Side-chain replacements in a nanobody designed against an HPt domain-containing protein

The target was an HPt domain-containing protein from an unclassified Christiangramia, possibly a single domain of it: MLKSPNLDYIKQLSGGDKDFERKIITIIKKELPVEIQSYKKNISAREFEKAAENIHKIKHKIGIFQMEEAYKLAIDYEEALREKEDRYKEKFEIYLGQLKSFVESCEI

The starting nanobody, numbered sequentially along its chain rather than by an antibody scheme, was: QVQLQESGGGLVQPGGSLRLSCAASGTRDIIYFMGWYRQAPGKERELVASIFSSGDTAYAESVEGRFTISRDNVKNTLYLQMNSLKPEDTAMYYCRDLEERSWGQGTQVTVSS

In silico complex, binder last:
């Protein structure tokens, strides 16, 4: 079953400091669209090594929001891209949409 | 696996400055999401500064404006510049890879009061 993205780890990191939590979320809200745009550019141009670097960065955010199934897929997708294969693309992009929606919904 | 070695701690007077260093070795993941924690005697560890893949930084309110986190990807080293030090900053300071959740040995900062 898919794990729902959540803020539990970010709350742990910030130790109850709500301003700090908001600053972390604000930075993620700023970074994620840029990383997604770069990924989409690189995968459409079949720049697979650059796309793998994009997945590596996005994987950190998947992990921060505790999307365990997506994280496992991201590991496999990153490896496939470094071997110049894109076979996990469709499934990964479903999870990416879920991550994008969750991050957009986070209140500051 | 990331191996982390903190250094640069010491004894300073209030108002003084220190720069902590964290030498990292191991996986390339160290350069994406790093932070500095501190633990004062009898208190829980707290994250005081973090740096993200973009280079953007976030600070706990208690240190904002006084501490600056930075990294050098060529040297694979994380820094914490601590200015305007207060007795309340006295703690063991740890760098940490926030995704892998590993801890170093720490470096002691003591601000005389």
């Amino acid at each position: 079953m898919l794990k729902s993205p959540n803020l539990d780890y970010i709350k742990q990191l910030s130790g109850g400091d709500k301003d700090f939590e908001r600053k972390i979320i604000t930075i993620i809200k700023k970074e994620l669209p840029v990383e997604i745009q770069s990924y989409k550019k690189n995968i459409s141009a079949r720049e697979f090594e650059k796309a793998a670097e994009n997945i590596h960065k996005i994987k950190h955010k998947i992990g921060i929001f505790q999307m365990e199934e997506a994280y496992k897929l991201a590991i496999d997708y990153e490896e496939a891209l470094r071997e110049k294969e894109d076979r996990y693309k469709e499934k990964f992009e479903i999870y990416l949409g879920q991550l994008k929606s969750f991050v957009e919904s986070c209140e500051i | 696996q990331v191996q982390l070695q903190e250094s640069g701690g010491g004894l300073v007077q209030p108002g003084g400055s220190l720069r902590l260093s964290c030498a990292a070795s191991g996986t390339r993941d160290i350069i994406y999401f790093m932070g500095w924690y501190r633990q004062a005697p009898g208190k829980e560890r707290e994250l005081v500064a973090s740096i993200f893949s973009s280079g953007d930084t976030a600070y706990a309110e208690s240190v904002e404006g006084r501490f600056t986190i930075s990294r050098d990807n060529v040297k694979n080293t994380l820094y914490l510049q601590m200015n305007s030090l207060k007795p309340e900053d006295t703690a063991m300071y740890y760098c940490r890879d926030l995704e892998e959740r590993s801890w170093g040995q720490g470096t002691q900062v003591t601000v005389s009061s």

All structures and binding effects described here were predicted by computation, not measured in a laboratory.

Trial 1 introduced F52E/Y59N into CDR2, and the variant was expected to be a much weaker binder than its parent, the starting design. F52 had rested against target I24 and I27, and the backbone of Y59 had hydrogen-bonded to target K23. The variant could not be placed reliably on the target. A carboxylate is a poor partner for isoleucine side chains, which may explain the loss, although the two replacements were not separated.

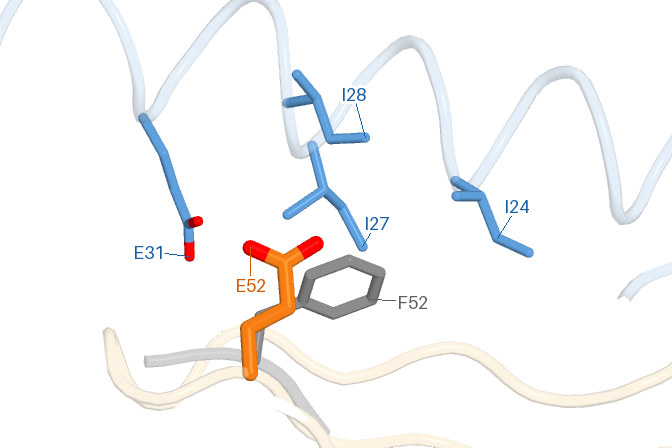
F52E beside target I24, I27, I28 and E31, with the variant overlaid on the parent's pose, the old side chain gray, the new one orange and target residues blue. Dashes in these pictures mark polar contacts in a single prediction; the description keeps to bonds found in a majority of the models.

In trial 2, D29Y/T57A gave what was expected to be a stronger binder, and it became the parent. Position 29 in CDR1 only grazed target H56 before and after, as did position 57 in CDR2 with target I27. Elsewhere, binder E99 lost its hydrogen bond to target H60. These contacts did not explain the gain.

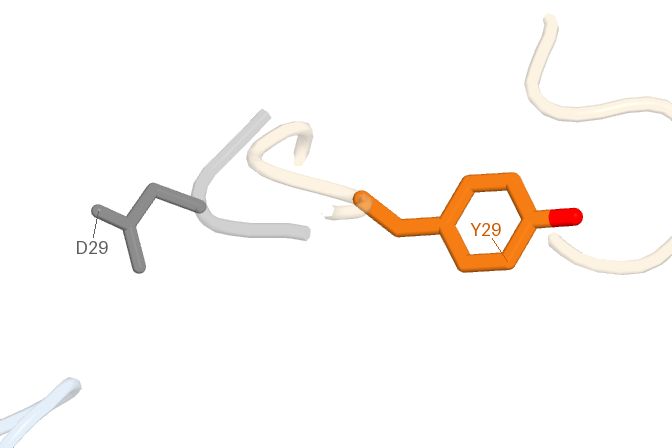
D29Y, with the old binder overlaid on the new pose and no target residue near enough to draw.

Trial 3 combined R28Q/A58K/L98W/E99N, for which much weaker binding was expected. In the parent, R28 of CDR1 lay against the like-charged target R82, and A58 of CDR2 against target F20 and K23. In CDR3, the L98 backbone hydrogen-bonded to target Y9, while E99 contacted target H60 and hydrogen-bonded to target Y71. No dependable pose emerged for the variant, so any relief of repulsion at position 28 could not be judged, nor the loss traced to one replacement.

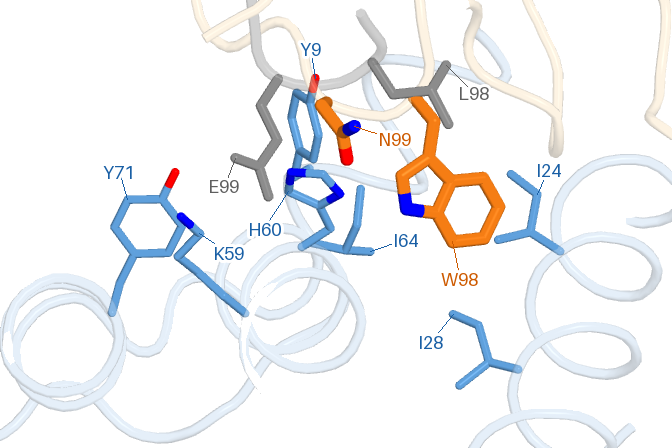
L98W and E99N near target Y9, K59, H60, I64 and Y71.

The trial 4 variant, S53A/A57L/Y59V/E99L, was expected to be a far weaker binder. Alanine at CDR2 position 53 gave up the serine's hydrogen bonds to target E31 and E35 and its contact with target K57. L99 lay against target H60 and G63 but could not hydrogen-bond to Y71. L57 remained marginal to the interface, and V59 made a backbone hydrogen bond to target K23. Binder Y32 gained contact with target H60 as binder F33 lost it, and binder A60 left target F20. No single cause could be singled out.

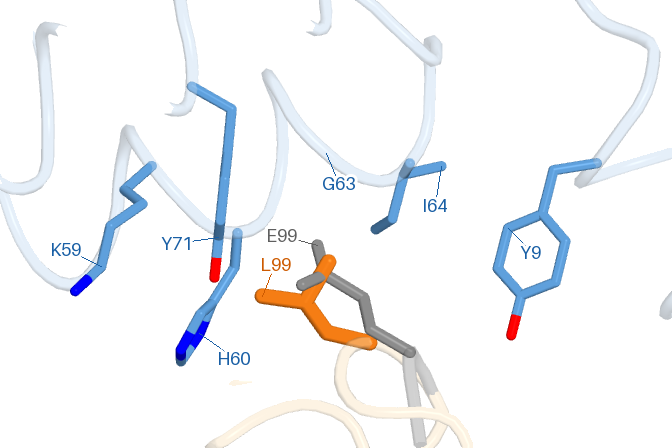
E99L among target Y9, K59, H60, G63, I64 and Y71.

Trial 5 tested A58R alone, and a much weaker binder was again expected. The alanine had fitted against target F20 and K23, whereas the arginine variant had no reliable pose. A long, positive side chain probably found too little room there and would also have faced the charge of K23. The same reasoning could apply to A58K in trial 3.

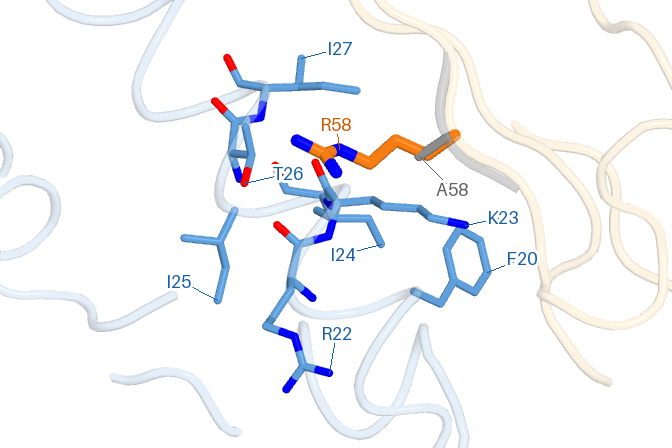
A58R, overlaid on the parent's pose, beside target F20, K23, I24 and I27.

With R101G in CDR3, trial 6 produced a variant expected to be a stronger binder, which was adopted as the parent. The arginine had held no persistent contact, and the glycine only brushed target Y9. However, framework residue Y37 gained a hydrogen bond to the backbone of target L13, and binder S50 settled against target F20. Binder Y32, F33 and L47 lost contacts with target H56, H60 and L13, respectively. The benefit may therefore have been indirect, with a more flexible loop letting the nanobody reseat.

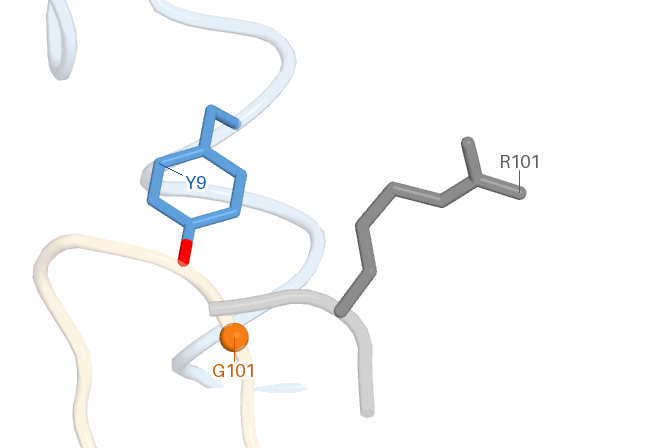
R101G next to target Y9.

Trial 7, E100T, left the expected binding essentially unchanged, and the parent was retained. The CDR3 glutamate had hydrogen-bonded to target Y71, whereas the threonine only skimmed target Y9. That bond apparently contributed little, as is common for polar contacts that compete with water.

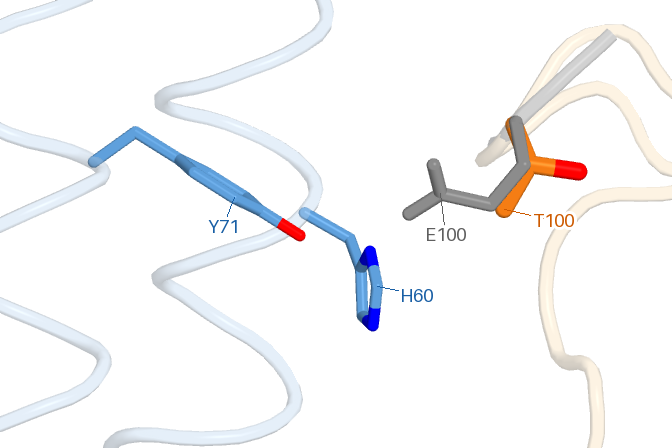
E100T with target H60 and Y71.

For S53R/S54N in trial 8, the expectation was a much weaker binder. Both CDR2 serines had hydrogen-bonded to target E31 through backbone and side chain, and S53 also to target E35. R53 formed no salt bridge with either glutamate, instead lying loosely by target K57 and H60, and N54 scarcely reached E31. The larger side chains seemed to leave this acidic patch without partners, though their separate effects were unknown.

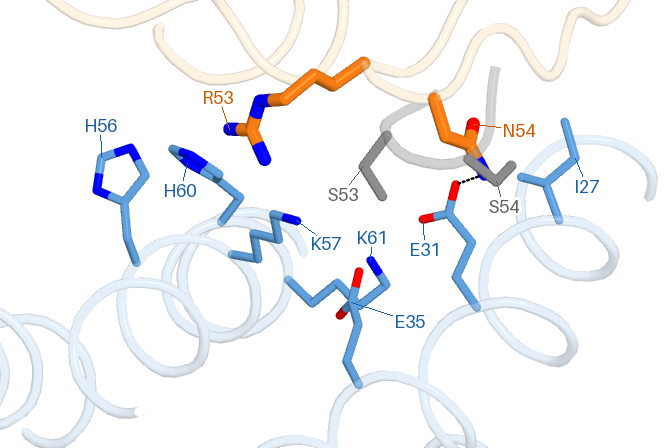
S53R and S54N near target E31, E35, K57 and H60.

Trial 9 made the CDR2 replacement S50G, which was expected to yield a weaker binder. The serine had sat against target F20, and the glycine hardly touched it. Removing even this small side chain probably left a gap beside the aromatic ring, and glycine may also have loosened the local backbone.

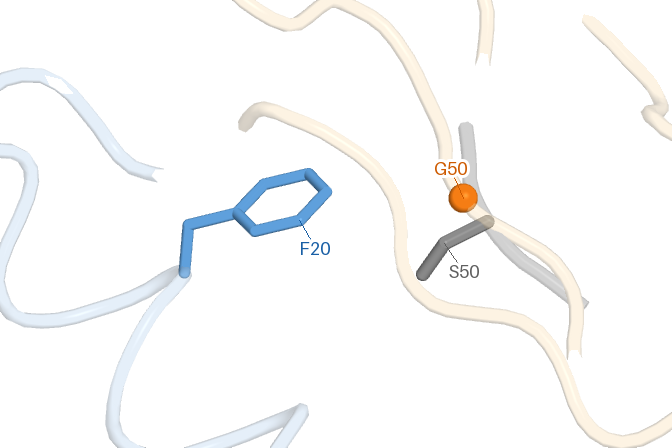
S50G beside target F20.

In trial 10, S50M/F52M/Y59W/R96D was expected to be a weaker binder than the parent. M50 reached target I24 as well as F20, while M52 kept target I27 but exchanged I24 for I28. W59 lay against target K23 without the earlier backbone hydrogen bond, and D96 in CDR3 made no lasting contact. Binder L47, A58 and E61 gained contacts with target L13, I24 and D17, respectively, but binder F33, Y37 and L98 all lost their hold on L13. The added bulk may have shifted the nanobody off that leucine.

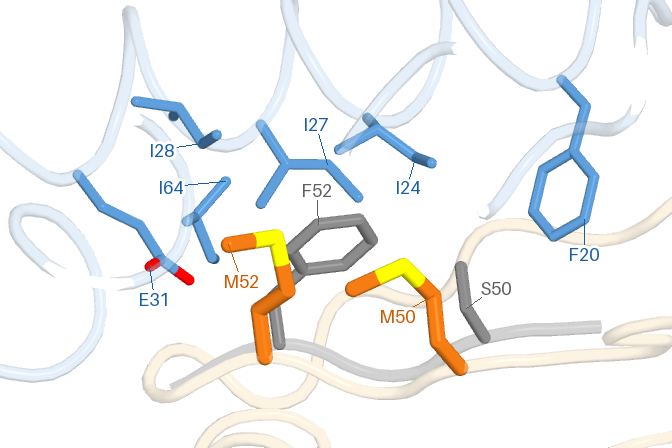
S50M and F52M among target F20, I24, I27, I28 and I64.

Trial 11 examined R96L by itself, and the result was expected to be a far weaker binder. The arginine had only grazed target Q12 and L13, and the leucine only L13. Binder S50 and A58 lost contact with target F20 and K23, while binder Y32, S53 and E99 gained contacts with target H56, K57 and Y71. Direct contacts did not account for so large a loss, and R96 may instead have supported the conformation of CDR3.

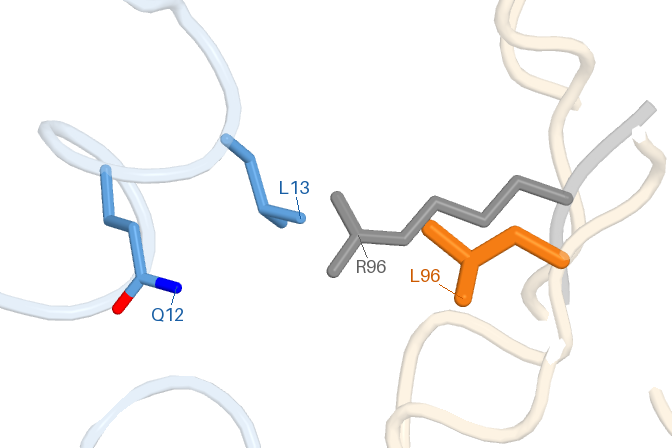
R96L near target Q12 and L13.

A58M/L98M followed in trial 12, with weaker binding expected. M98 reproduced the leucine's contacts with target Y9 and L13, and M58 added target I24 to F20 and K23. Binder R96, E100 and G101 gained hydrogen bonds, and binder E61 moved away from the like-charged target D19. However, binder S50 lost target F20, and the salt bridge from framework E64 to target K23 broke. Methionine at position 58 may have wedged this region apart, consistent with a need for a small residue there.

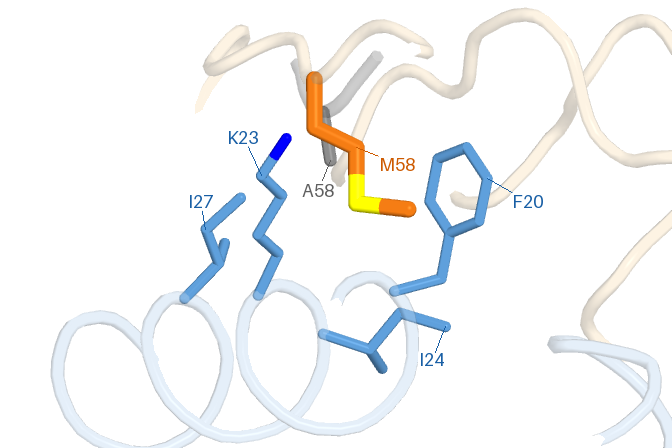
A58M against target F20, K23, I24 and I27.

Trial 13 paired F52I/Y59L, and the variant was expected to be a much weaker binder. L59 preserved the backbone hydrogen bond to target K23, which does not require a particular side chain. I52 kept contact with target I27 but lost I24, pointing to position 52 as the likelier cause.

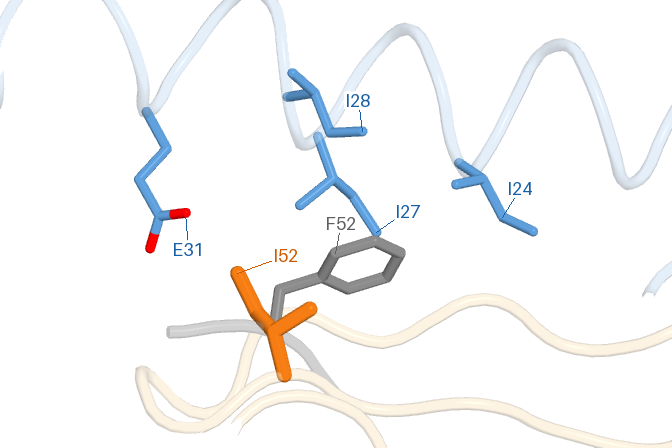
F52I, from the double replacement, with target I24, I27, I28 and E31.

In trial 14, F52I alone was also expected to be a much weaker binder. The isoleucine lay against target I27 and E31, again missing I24. This replacement was thus sufficient for a large loss. Hydrophobicity was evidently not enough, and the short, branched side chain probably could not cover the helix surface as the flat phenyl ring did.

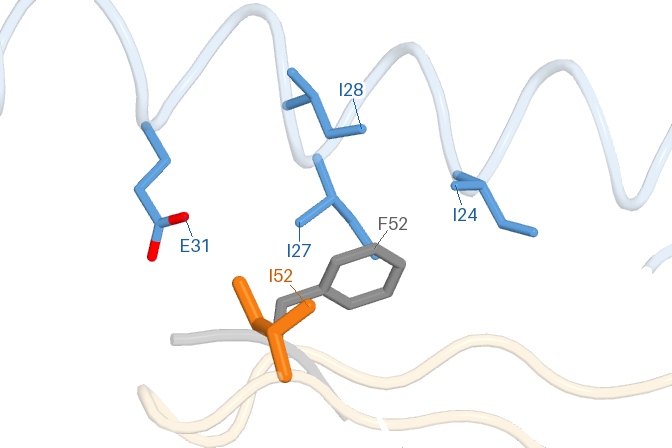
F52I as a single replacement, with target I24, I27, I28 and E31.

S54Y, in trial 15, led to an expectation of weaker binding. The tyrosine kept the backbone hydrogen bond and packing with target E31, reached target V34 and hydrogen-bonded to target E35, and binder D56 gained packing with target K30. It lost the serine's side-chain hydrogen bond to E31, however. A small hydroxyl close to that glutamate appeared to be worth more than a wider spread of contacts.

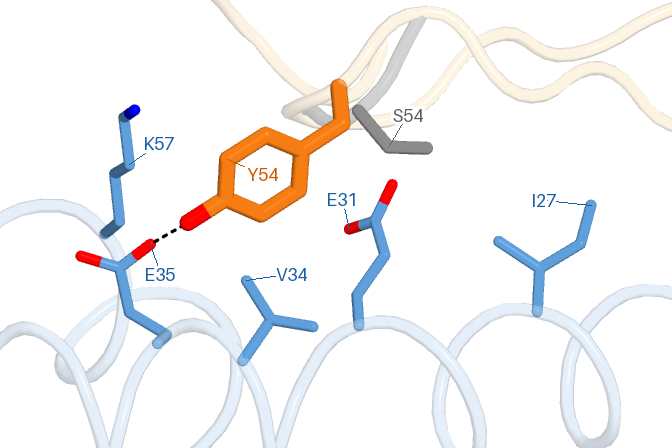
S54Y near target E31, V34 and E35.

Trial 16 placed F33H in CDR1; the variant was expected to bind about as well as the parent and was not carried forward. The phenylalanine had lain against target L13 and I64, whereas the histidine contacted and hydrogen-bonded to target H60. Binder L47 gained target L13, and binder E61 made a backbone hydrogen bond to the like-charged target D17. Binder Y37, S50 and Y59 lost their contacts with target L13, F20 and K23. Gains and losses apparently balanced.

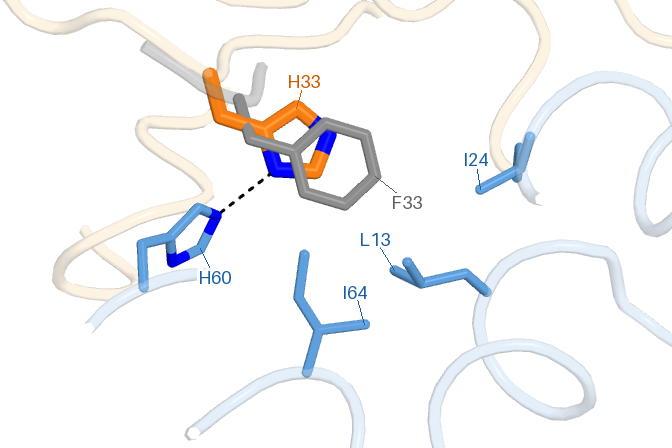
F33H among target L13, I24, H60 and I64.

Trial 17 brought together Y29N/S53V/D56N/E99I, giving a variant expected to be a stronger binder, which became the parent. In CDR2, N56 stayed against target I27 and traded the aspartate's salt bridge with target K30 for a hydrogen bond to target E31, a residue that an aspartate would tend to repel. I99 kept target H60 and added hydrophobic contact with target I64. N29 lost the tyrosine's contact with target H56, and V53 lost the serine's hydrogen bonds to target E31 and E35, so those interactions were dispensable in this combination. Positions 56 and 99 plausibly supplied the gain, but neither was tested alone.

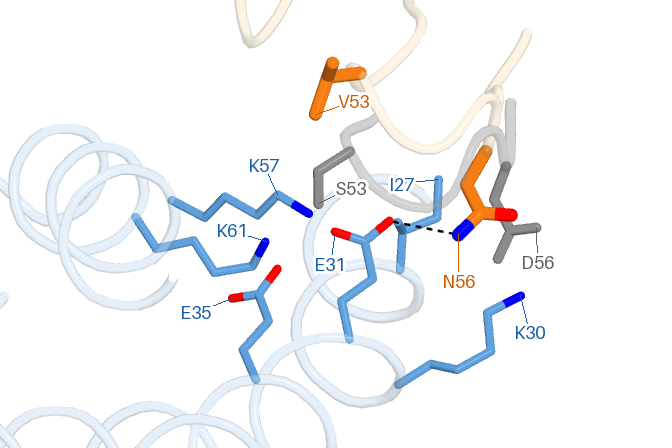
D56N and S53V near target I27, K30, E31, E35 and K57.

The Y32F/S50A/F52L/I99V variant of trial 18 was expected to be a weaker binder. In CDR1, F32 lacked the hydroxyl that had hydrogen-bonded to target K61, and shifted from target K57 and H60 to H56 and H60. L52 retained only I27 of the target I24, I27 and I28 surface, and V99 lost its packing on target H60 and I64. A50 still met target F20. Binder V53 gained target H60, but binder F33 and N56 lost target I24 and I27. Trimming several side chains at once probably loosened the fit.

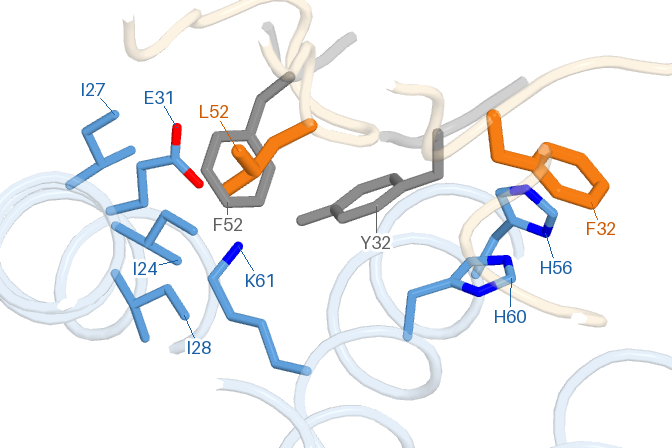
Y32F and F52L with target I24, I27, I28, H56, H60 and K61.

Trial 19 tested S54D/I99V, and a far weaker binder was expected. D54 replaced the hydrogen bond to target E31 with a negative charge close to both E31 and E35. V99 again lost target I64 and only brushed target Y9 and H60. Charge repulsion and reduced packing may both have contributed.

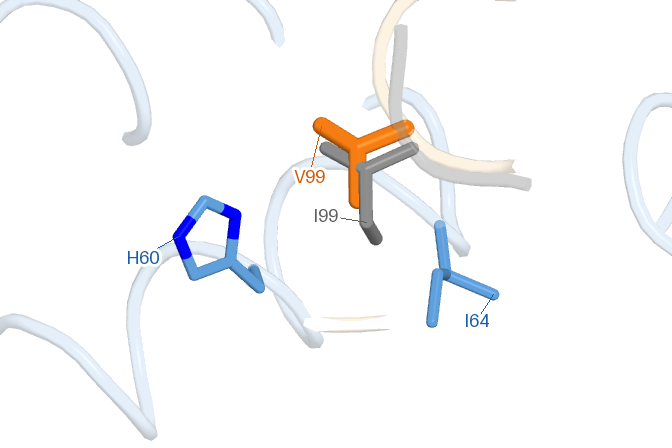
I99V beside target H60 and I64.

The best design was that of trial 17, which carried D29N/S53V/D56N/T57A/E99I/R101G relative to the start. It had a confidently modelled interface and was expected to be a much stronger binder than the starting nanobody. Its sequence was: QVQLQESGGGLVQPGGSLRLSCAASGTRNIIYFMGWYRQAPGKERELVASIFVSGNAAYAESVEGRFTISRDNVKNTLYLQMNSLKPEDTAMYYCRDLIEGSWGQGTQVTVSS

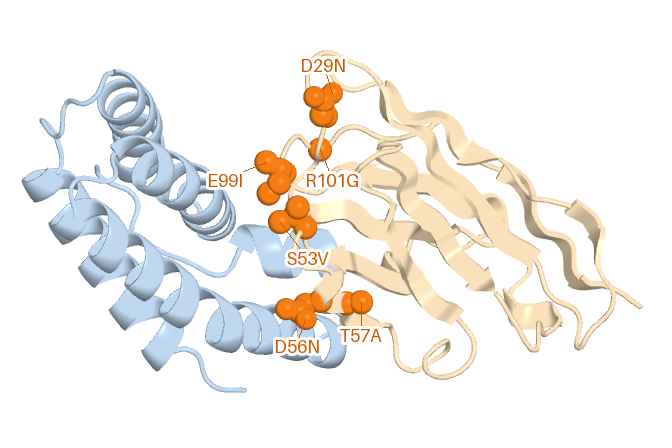
The final complex, with the target pale blue, the binder pale orange and side chains that differ from the start as orange spheres.

Overall, the predictions favored close hydrophobic coverage of the target's helices. Binder position 52 was best served by phenylalanine across target I24, I27 and I28, with small residues at binder positions 50 and 58 against target F20, supported by framework L47 and A60. Binder F33, Y37 and L98 held target L13, although histidine was tolerated at 33, and I99 covered target H60 and I64. Around this core, the predictions favored neutral hydrogen-bond donors, binder S54 and N56, facing target E31, along with binder Y32 reaching target K61 and binder E64 pairing with target K23. In CDR3, they favored arginine at 96 and glycine at 101, despite little direct contact. They disfavored aliphatic or charged substitutes for F52, long side chains at 58, glycine at 50, bulk or negative charge at 54 and, less certainly, shortening I99 to valine.